The target is an Hpt domain-containing protein from Desulfovibrionaceae.

Target sequence: MTINKHKQPDHFDLESAMVRFAQDYELLDEAIAIFKEEAPKHLTAIKRCLGQNKFTEASTHAHTLKSECAAVGAAKAQAISSTMEKTTAAGNFKQALDILPELEQRVAEAVMTLPESTEFMVKPPTSLFQK

Starting minibinder sequence: SEADRELQRRIAAAQRDYERSKDRLVAAFLRAVATHAGGLTREEHEEIFSELYRPIVRTYFQSIVPALGDYLDQ

Predicted structure:
Amino acid sequence: MTINKHKQPDHFDLESAMVRFAQDYELLDEAIAIFKEEAPKHLTAIKRCLGQNKFTEASTHAHTLKSECAAVGAAKAQAISSTMEKTTAAGNFKQALDILPELEQRVAEAVMTLPESTEFMVKPPTSLFQK
Amino acid sequence: SEADRELQRRIAAAQRDYERSKDRLVAAFLRAVATHAGGLTREEHEEIFSELYRPIVRTYFQSIVPALGDYLDQ
Repeated sequence: MTINKHKQPDHFDLESAMVRFAQDYELLDEAIAIFKEEAPKHLTAIKRCLGQNKFTEASTHAHTLKSECAAVGAAKAQAISSTMEKTTAAGNFKQALDILPELEQRVAEAVMTLPESTEFMVKPPTSLFQK
Repeated sequence: SEADRELQRRIAAAQRDYERSKDRLVAAFLRAVATHAGGLTREEHEEIFSELYRPIVRTYFQSIVPALGDYLDQ
């Protein structure tokens, strides 16, 4: 029994993310920590930009958020960030407000439930200090 | 596809830079512990390592996020 399935959320594509991070669980762990710091800042910036009618800037933040979600395998947050990017690029304020609650939900889920350690995904890892 | 190959090239380049930087940091850490550099404990050297490791990962992240963004735009 080497993997605890109860600790891995079903809606995150961590296997694909691990490939992008060279099968290096320590690298992916730190990248997830960086994502957890940055994703809320982009979400806050989107909300601020919408309140200021800065639709191009909001779209830029949504684009970055989409790409960060893709990097860590947060597929649901990625999808709604893509919708927000397109919606704000079109200047559709009403639709942006309509989809904002789901964007907030999916980002919060990713931040709260992406694991602090991805060690469970690989054979016993090589320590950073074993070189 | 050309988009797939470009993404793979950008990730591979970022990975090589990451591994080089990490290997240098690990070697410096092991030397510092072995020589008791600065009179510091192993635990104190581990803290320094962690502070220096995070920027290396951030550089990697900042390389692959735009690469993925460009790829998804295809």

All structures here, and all gains and losses in binding, are computed rather than measured.

## Variant 1: S50->Y/Y53->H

When S50->Y/Y53->H is modeled in the binder's second helix, the complex is predicted to be less stable. S50 has no steady partner, and the tyrosine replacing it reaches target F129. However, Y53 rests against target E30 and L128, and the smaller histidine keeps only L128. The first helix also loosens: Q15 leaves target A22, while Y18 loses its hydrogen bond and K22 its salt bridge to target D24. These losses may outweigh the new contact. The starting design remains the parent sequence, on which the next variant is built.

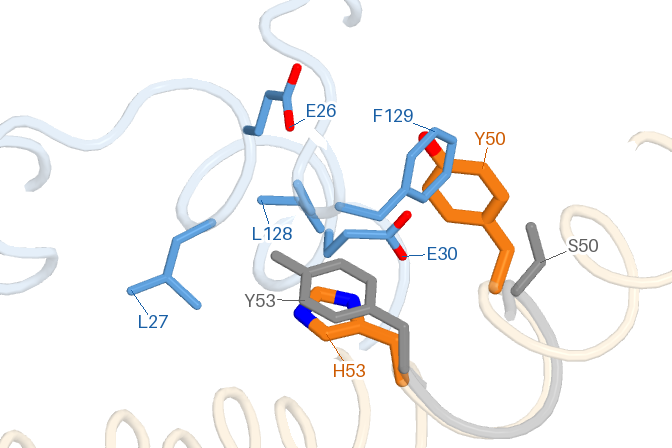
S50->Y/Y53->H near target E30, L128 and F129, with old side chains in gray, new ones in orange and target residues in blue. Dashes in these pictures mark polar contacts in a single prediction; the discussion ignores those that don't recur across predictions.

## Variant 2: D23->S/R54->K

Given D23->S/R54->K, the variant is expected to surpass the parent sequence in binding. D23, in the first helix, only grazes target K131, and serine has no steady contact. R54, in the second, forms salt bridges with target E30 and E37 and lies against I34, whereas lysine merely brushes E30. Elsewhere, binder Y18 settles against target D24 and binder Y53 against target E26. The contacts do not readily explain a gain that comes with lost salt bridges. Both changes are carried forward.

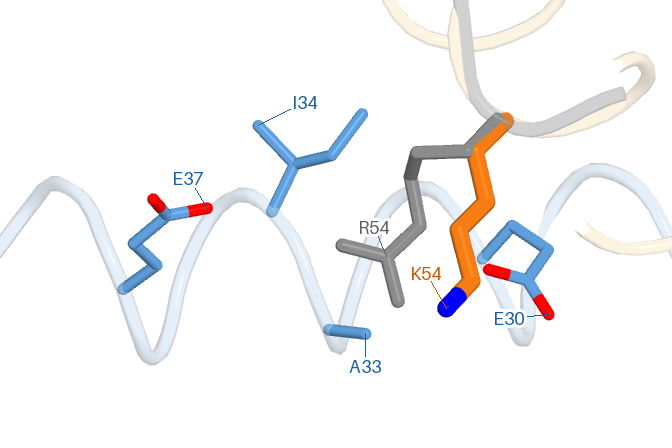
R54->K beside target E30, I34 and E37.

## Variant 3: R42->L/F61->Y

If R42->L/F61->Y is introduced into the second helix, predicted binding improves greatly. R42 makes only a glancing contact with target F129, and leucine finds no steady partner. F61 sits among target F21, A31, I34 and E68. Tyrosine trades F21 for F35 and adds a hydrogen bond to E68, while binder D73 gains one to target H63. A ring tipped with a hydroxyl plausibly suits this hydrophobic patch with an acidic edge, although its effect is not separated from that of L42. Both changes join the parent sequence.

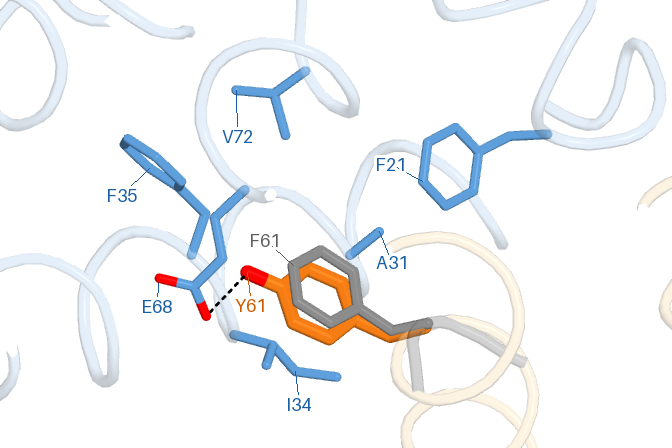
F61->Y among target F21, A31, I34, F35 and E68.

## Variant 4: Y53->F/Y61->L

When Y53->F/Y61->L is modeled, the predicted complex is strongly destabilized. In the parent sequence, Y53 now hydrogen bonds to the backbone of target L27. Phenylalanine keeps the ring's contacts with target E26 and E30 but cannot make that bond. Leucine at 61 touches target F21, A31 and I34, giving up F35 and all contact with E68. Binder K54 and V57 gain some packing, which apparently cannot replace what the tyrosines provide. Neither change is kept.

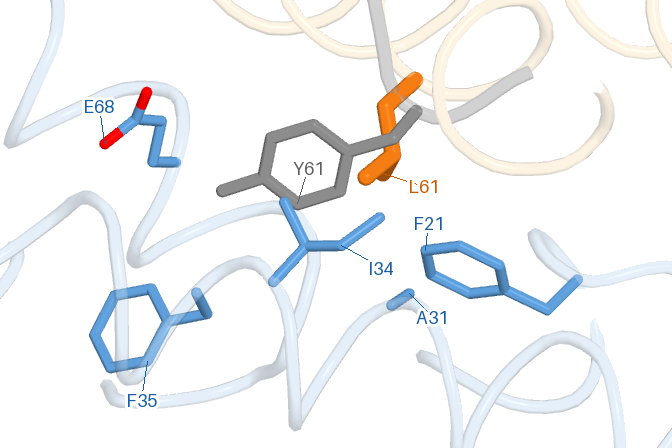
Y61->L with target F21, A31, I34, F35 and E68.

## Variant 5: Y53->N/V57->F

Given Y53->N/V57->F, binding is expected to fall far short of the parent sequence. The variant cannot be placed reliably on the target, so its new contacts are unknown. Asparagine removes the ring that lies along target E26 and E30. One helical turn away, the compact V57 fits against target L27 and E30, where phenylalanine may be too bulky. The parent sequence stands.

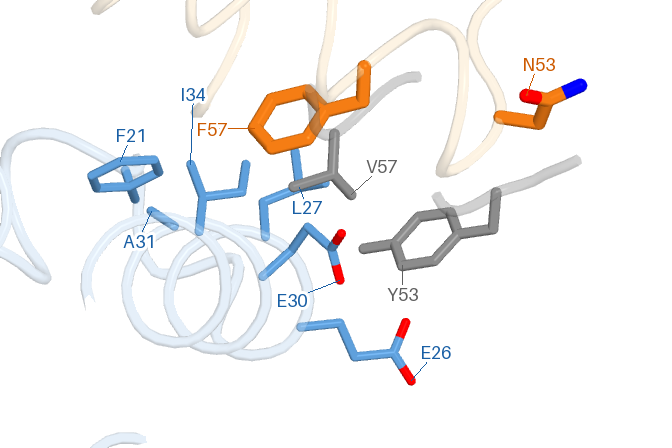
Y53->N/V57->F near target E26, L27, E30 and I34.

## Variant 6: K54->R/Y61->F

If K54->R/Y61->F is introduced, restoring two starting residues, predicted binding weakens sharply. Arginine regains target I34 and the salt bridges with E30 and E37. Phenylalanine still fills the hydrophobic patch but lacks the hydrogen bond to target E68, and binder D73 loses its bond to target H63. This mirrors the earlier gains and shows that extra salt bridges need not make a better design. Both reversions are discarded.

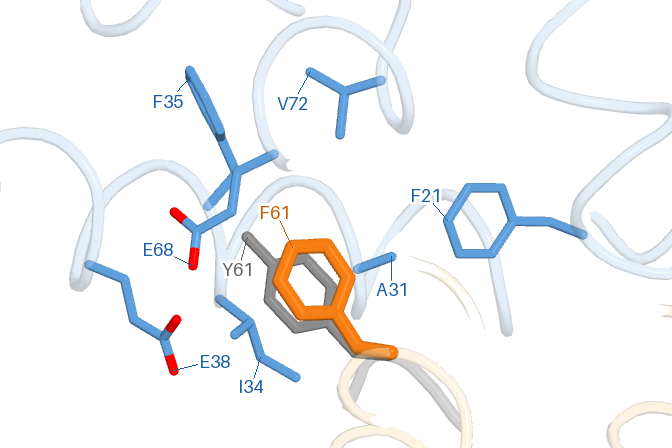
Y61->F among target F21, A31, I34, F35 and E68.

## Variant 7: Y60->L/L72->P

Modeling Y60->L/L72->P in the second helix gives a much less stable complex. Leucine preserves Y60's contacts with target F21 and L27, but not its hydrogen bond to the backbone of target R20. Proline, which tends to disrupt helices, only skims target K66, where L72 rests. Binder I11 and Q15 gain contacts around target R20, but binder Y53 and D73 lose their hydrogen bonds. Either change could be responsible, and neither is retained.

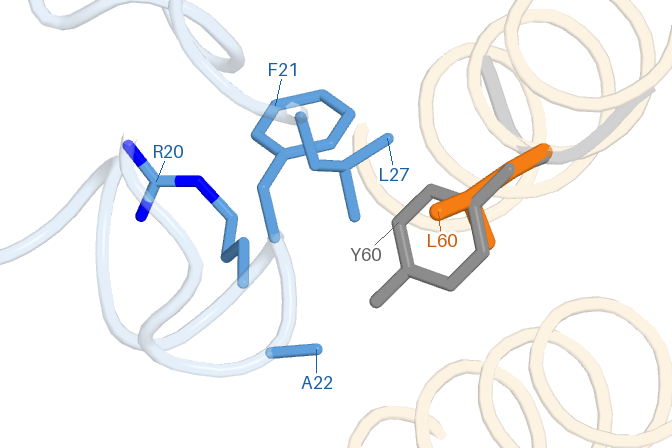
Y60->L beside target R20, F21 and L27.

## Variant 8: I11->A/Y18->N

With I11->A/Y18->N in the first helix, the variant is expected to bind far less well than the parent sequence. No dependable bound structure emerges. I11 hardly reaches target R20, whereas Y18 hydrogen bonds to target D24 and lies against D24 and L27. Replacing that long aromatic side chain with a short amide therefore seems the likelier cause. The parent sequence is unchanged.

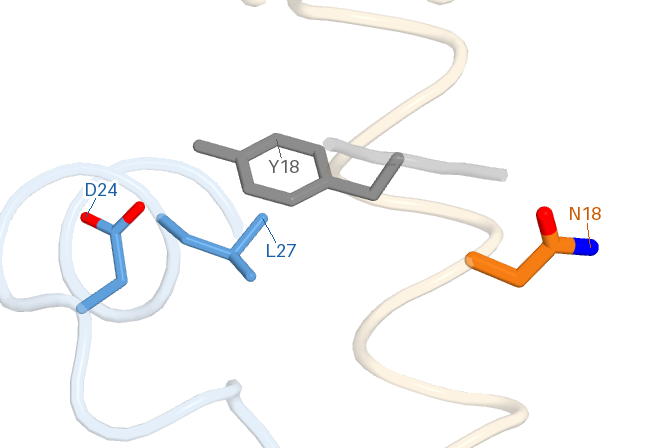
Y18->N near target D24 and L27, with the variant laid onto the parent's pose.

## Variant 9: Y53->G/R58->Q

If the binder receives Y53->G/R58->Q, binding is predicted to weaken greatly. Glycine loses Y53's hold on target E26, L27 and E30, and may make the second helix more flexible. R58 leans on target I34 and forms salt bridges with E37 and E38; neutral glutamine keeps only I34. The acidic stretch of this target helix thus loses an aromatic partner and a charged one, which probably accounts for the drop. The variant is set aside.

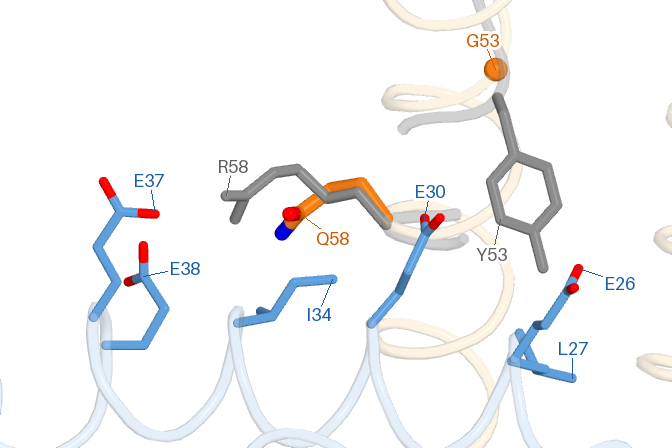
Y53->G/R58->Q along target E26, L27, E30, I34, E37 and E38.

## Variant 10: Y18->Q/Y61->L

When Y18->Q/Y61->L is modeled, the computed stability of the complex falls steeply. The binding arrangement is too uncertain to show new contacts. Glutamine lacks the ring that Y18 lays against target D24 and L27, and leucine cannot reproduce Y61's hydrogen bond to target E68. Each binder helix may therefore lose an anchor. Neither change goes forward.

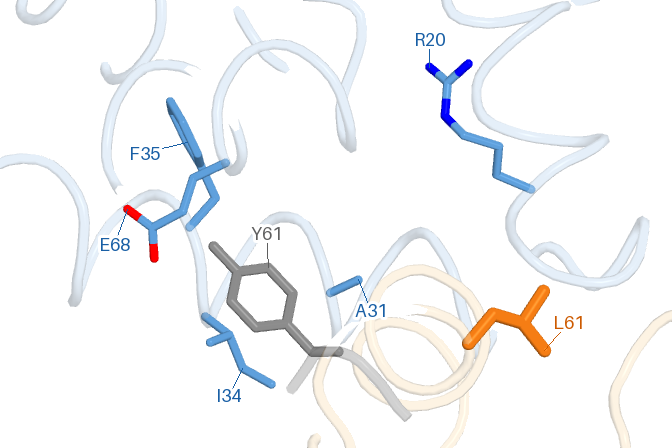
Y61->L superimposed on the parent's pose, with target A31, I34, F35 and E68.

## Variant 11: Y18->E/V57->H

Given Y18->E/V57->H, the variant is expected to trail the parent sequence in binding by a wide margin. Its position on the target is unresolved, so any explanation rests on the old contacts. Glutamate at 18 would put a negative charge beside target D24, and histidine would bring a larger, polar ring to the spot where V57 meets target L27 and E30. The parent sequence is retained.

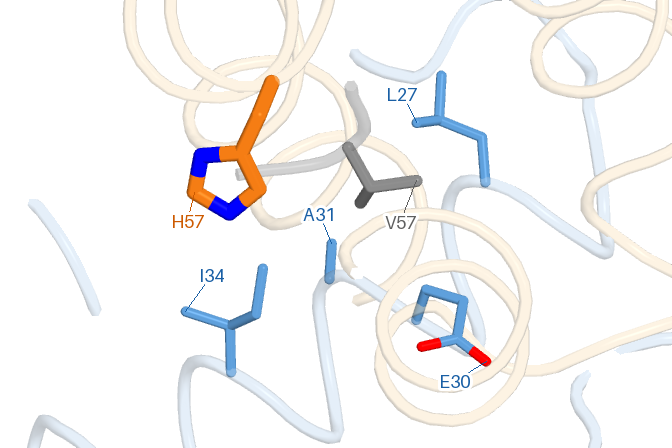
V57->H overlaid on the parent's pose, near target L27, E30, A31 and I34.

## Variant 12: Y18->H/R58->K

If Y18->H/R58->K is introduced, predicted binding becomes much weaker. Histidine keeps Y18's contact with target L27 but loses D24. Lysine keeps R58's contact with target I34 and the salt bridge to E38, but loses E37. Binder Y53 also slips from target E30 and the L27 backbone. Although both changes are chemically mild, side-chain reach and hydrogen-bond geometry appear to matter at one or both positions. Neither is adopted.

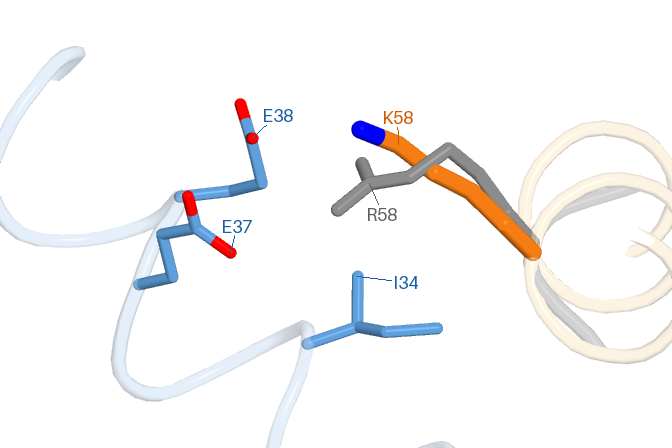
R58->K facing target I34, E37 and E38.

## Variant 13: K22->N/D73->Q

With K22->N/D73->Q, the modeled complex is severely destabilized, and no trustworthy placement is found. In the parent sequence, K22 on the first helix forms a salt bridge with target D24. D73, near the end of the second, pairs with target K66 and hydrogen bonds to H63. Neutral amides cannot form salt bridges, and any relief of the repulsion between D73 and target E85 seems insufficient to compensate. The charged residues stay.

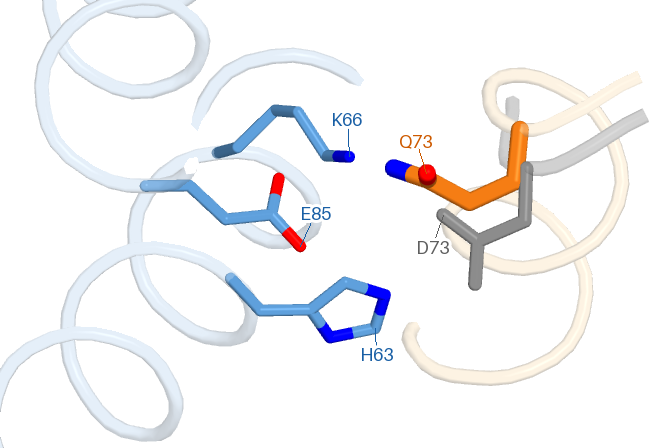
D73->Q laid onto the parent's pose, beside target H63, K66 and E85.

## Variant 14: Y53->Q/Y61->F

Given Y53->Q/Y61->F, expected binding lies far below that of the parent sequence. Glutamine holds none of Y53's contacts with target E26, L27 and E30. Phenylalanine at 61 picks up target F21 but loses F35 and the hydrogen bond to E68. Binder Q15, Y18 and K22 also shed contacts with target A22 and D24. As in variant 4, the tyrosines change together, so their contributions cannot be separated. Both are kept in the parent sequence.

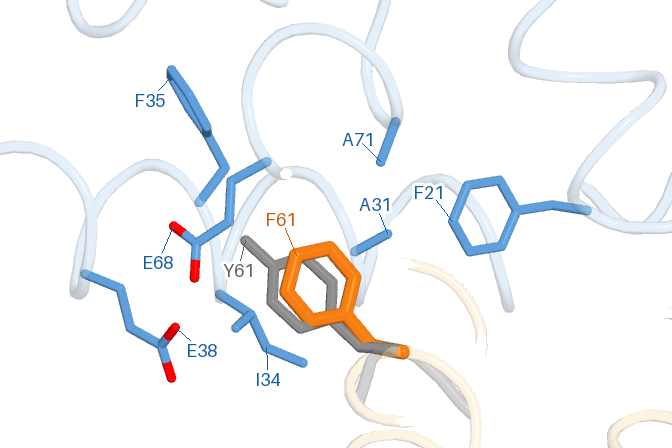
Y61->F surrounded by target F21, A31, I34, F35 and E68.

## Variant 15: V65->A/L68->K

If V65->A/L68->K is placed in the second helix, binding is predicted to drop sharply. The model settles on no reliable complex. Binder V65 normally touches target S67 and E68, and binder L68 nestles against target R20, A70 and A71. Alanine probably leaves a gap, while lysine would bring positive charge close to target R20. Both changes are dropped.

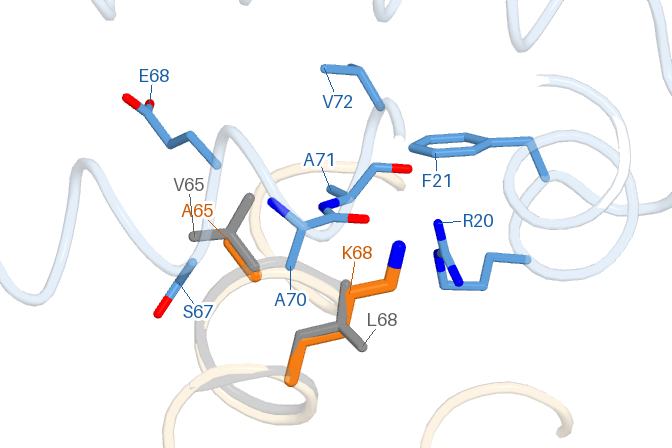
V65->A/L68->K superimposed on the parent's pose, with target R20, S67, E68, A70 and A71.

## Variant 16: Q15->I/Y60->F

When Q15->I/Y60->F is modeled, the predicted complex is destabilized. Isoleucine touches target A22, as Q15 does. Phenylalanine retains Y60's contacts with target F21 and L27 but loses the hydrogen bond to the R20 backbone. Binder I11 and V57 gain packing, while D73 loses its bond to target H63. Together with variant 7, this suggests that the Y60 hydroxyl is useful, though neither variant tests it alone. The parent sequence stands.

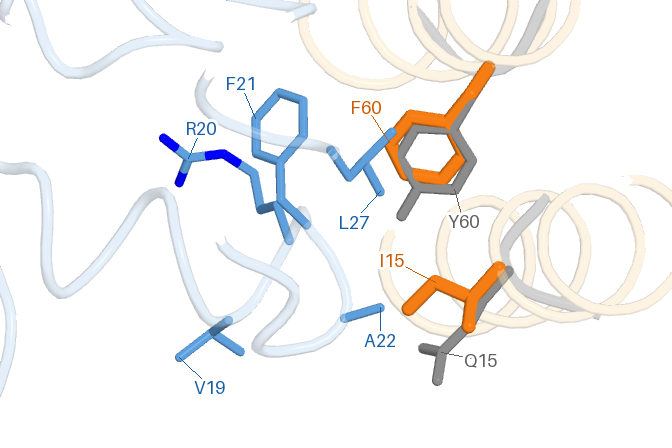
Q15->I/Y60->F near target R20, F21, A22 and L27.

## Variant 17: Y18->G/K22->N

Given Y18->G/K22->N, the variant is expected to fall far short of the parent sequence in binding. Its contacts cannot be assigned with confidence. Y18 and K22 sit a turn apart and converge on target D24, through a hydrogen bond and a salt bridge respectively. Removing the ring and the charge together plausibly releases the first helix from the target. Neither change is carried forward.

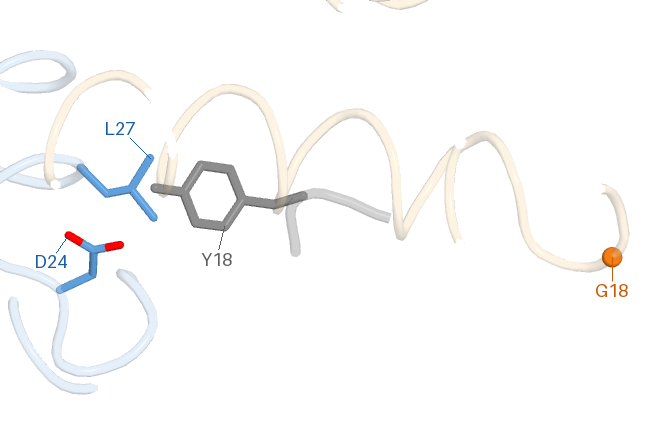
Y18->G overlaid on the parent's pose, beside target D24 and L27.

## Variant 18: R58->M/L68->H

If R58->M/L68->H is introduced, predicted binding weakens. Methionine still covers target I34 but forfeits R58's salt bridges to target E37 and E38. Histidine keeps binder L68's contacts with target R20 and A70 and adds a hydrogen bond to R20, but loses A71. Binder Y61 shifts from target F35 to F21, and binder L72 leaves target K66. The new bond apparently does not repay these losses, and the variant is not kept.

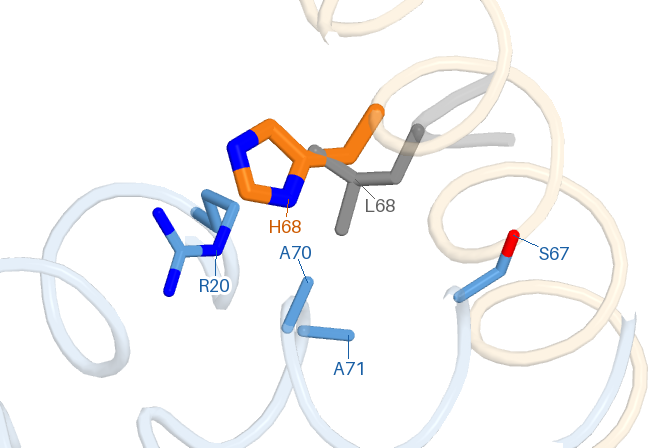
L68->H among target R20, S67, A70 and A71.

## The resulting design and what the target wants

The best design is variant 3, which carries D23->S/R42->L/R54->K/F61->Y. It is predicted to bind far better than the starting design, and its interface is modeled with confidence.

Final sequence: SEADRELQRRIAAAQRDYERSKSRLVAAFLRAVATHAGGLTLEEHEEIFSELYKPIVRTYYQSIVPALGDYLDQ

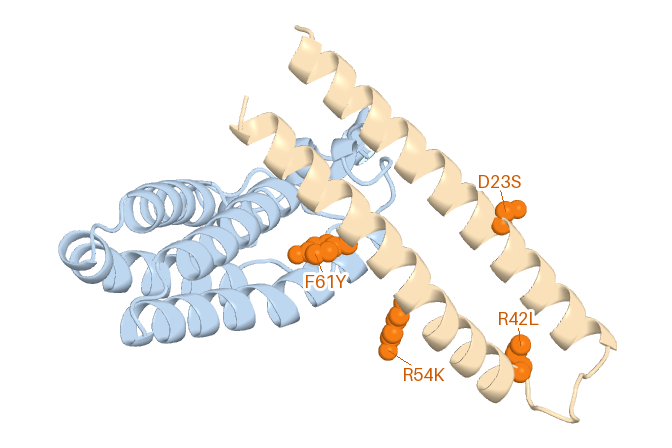
The whole final complex, with the target in pale blue, the binder in pale orange and the side chains that differ from the start as orange spheres.

The predictions favor a second helix whose tyrosines combine packing with hydrogen bonding. Y61 lies against target A31, I34 and F35 and bonds to E68, while Y53 and Y60 bond to the target backbone at L27 and R20 respectively. Around them, the models prefer aliphatic side chains: valine at binder positions 57 and 65, and leucine at 68 and 72.

The favored charges complement the target, with R58 facing target E37 and E38, and D73 facing target K66 and H63. On the first helix, K22 and the aromatic Y18 hold target D24. Not every possible salt bridge is needed, since lysine at 54, introduced alongside S23, is preferred to the better-connected arginine.

Because every variant changes two residues, these preferences for individual positions remain inferences. Taken together, the predictions argue against stripping rings or hydroxyls from the interface tyrosines, shortening or neutralizing R58, neutralizing K22 or D73, crowding position 57, placing like charges beside target D24 or R20, and putting glycine or proline into the contacting helices.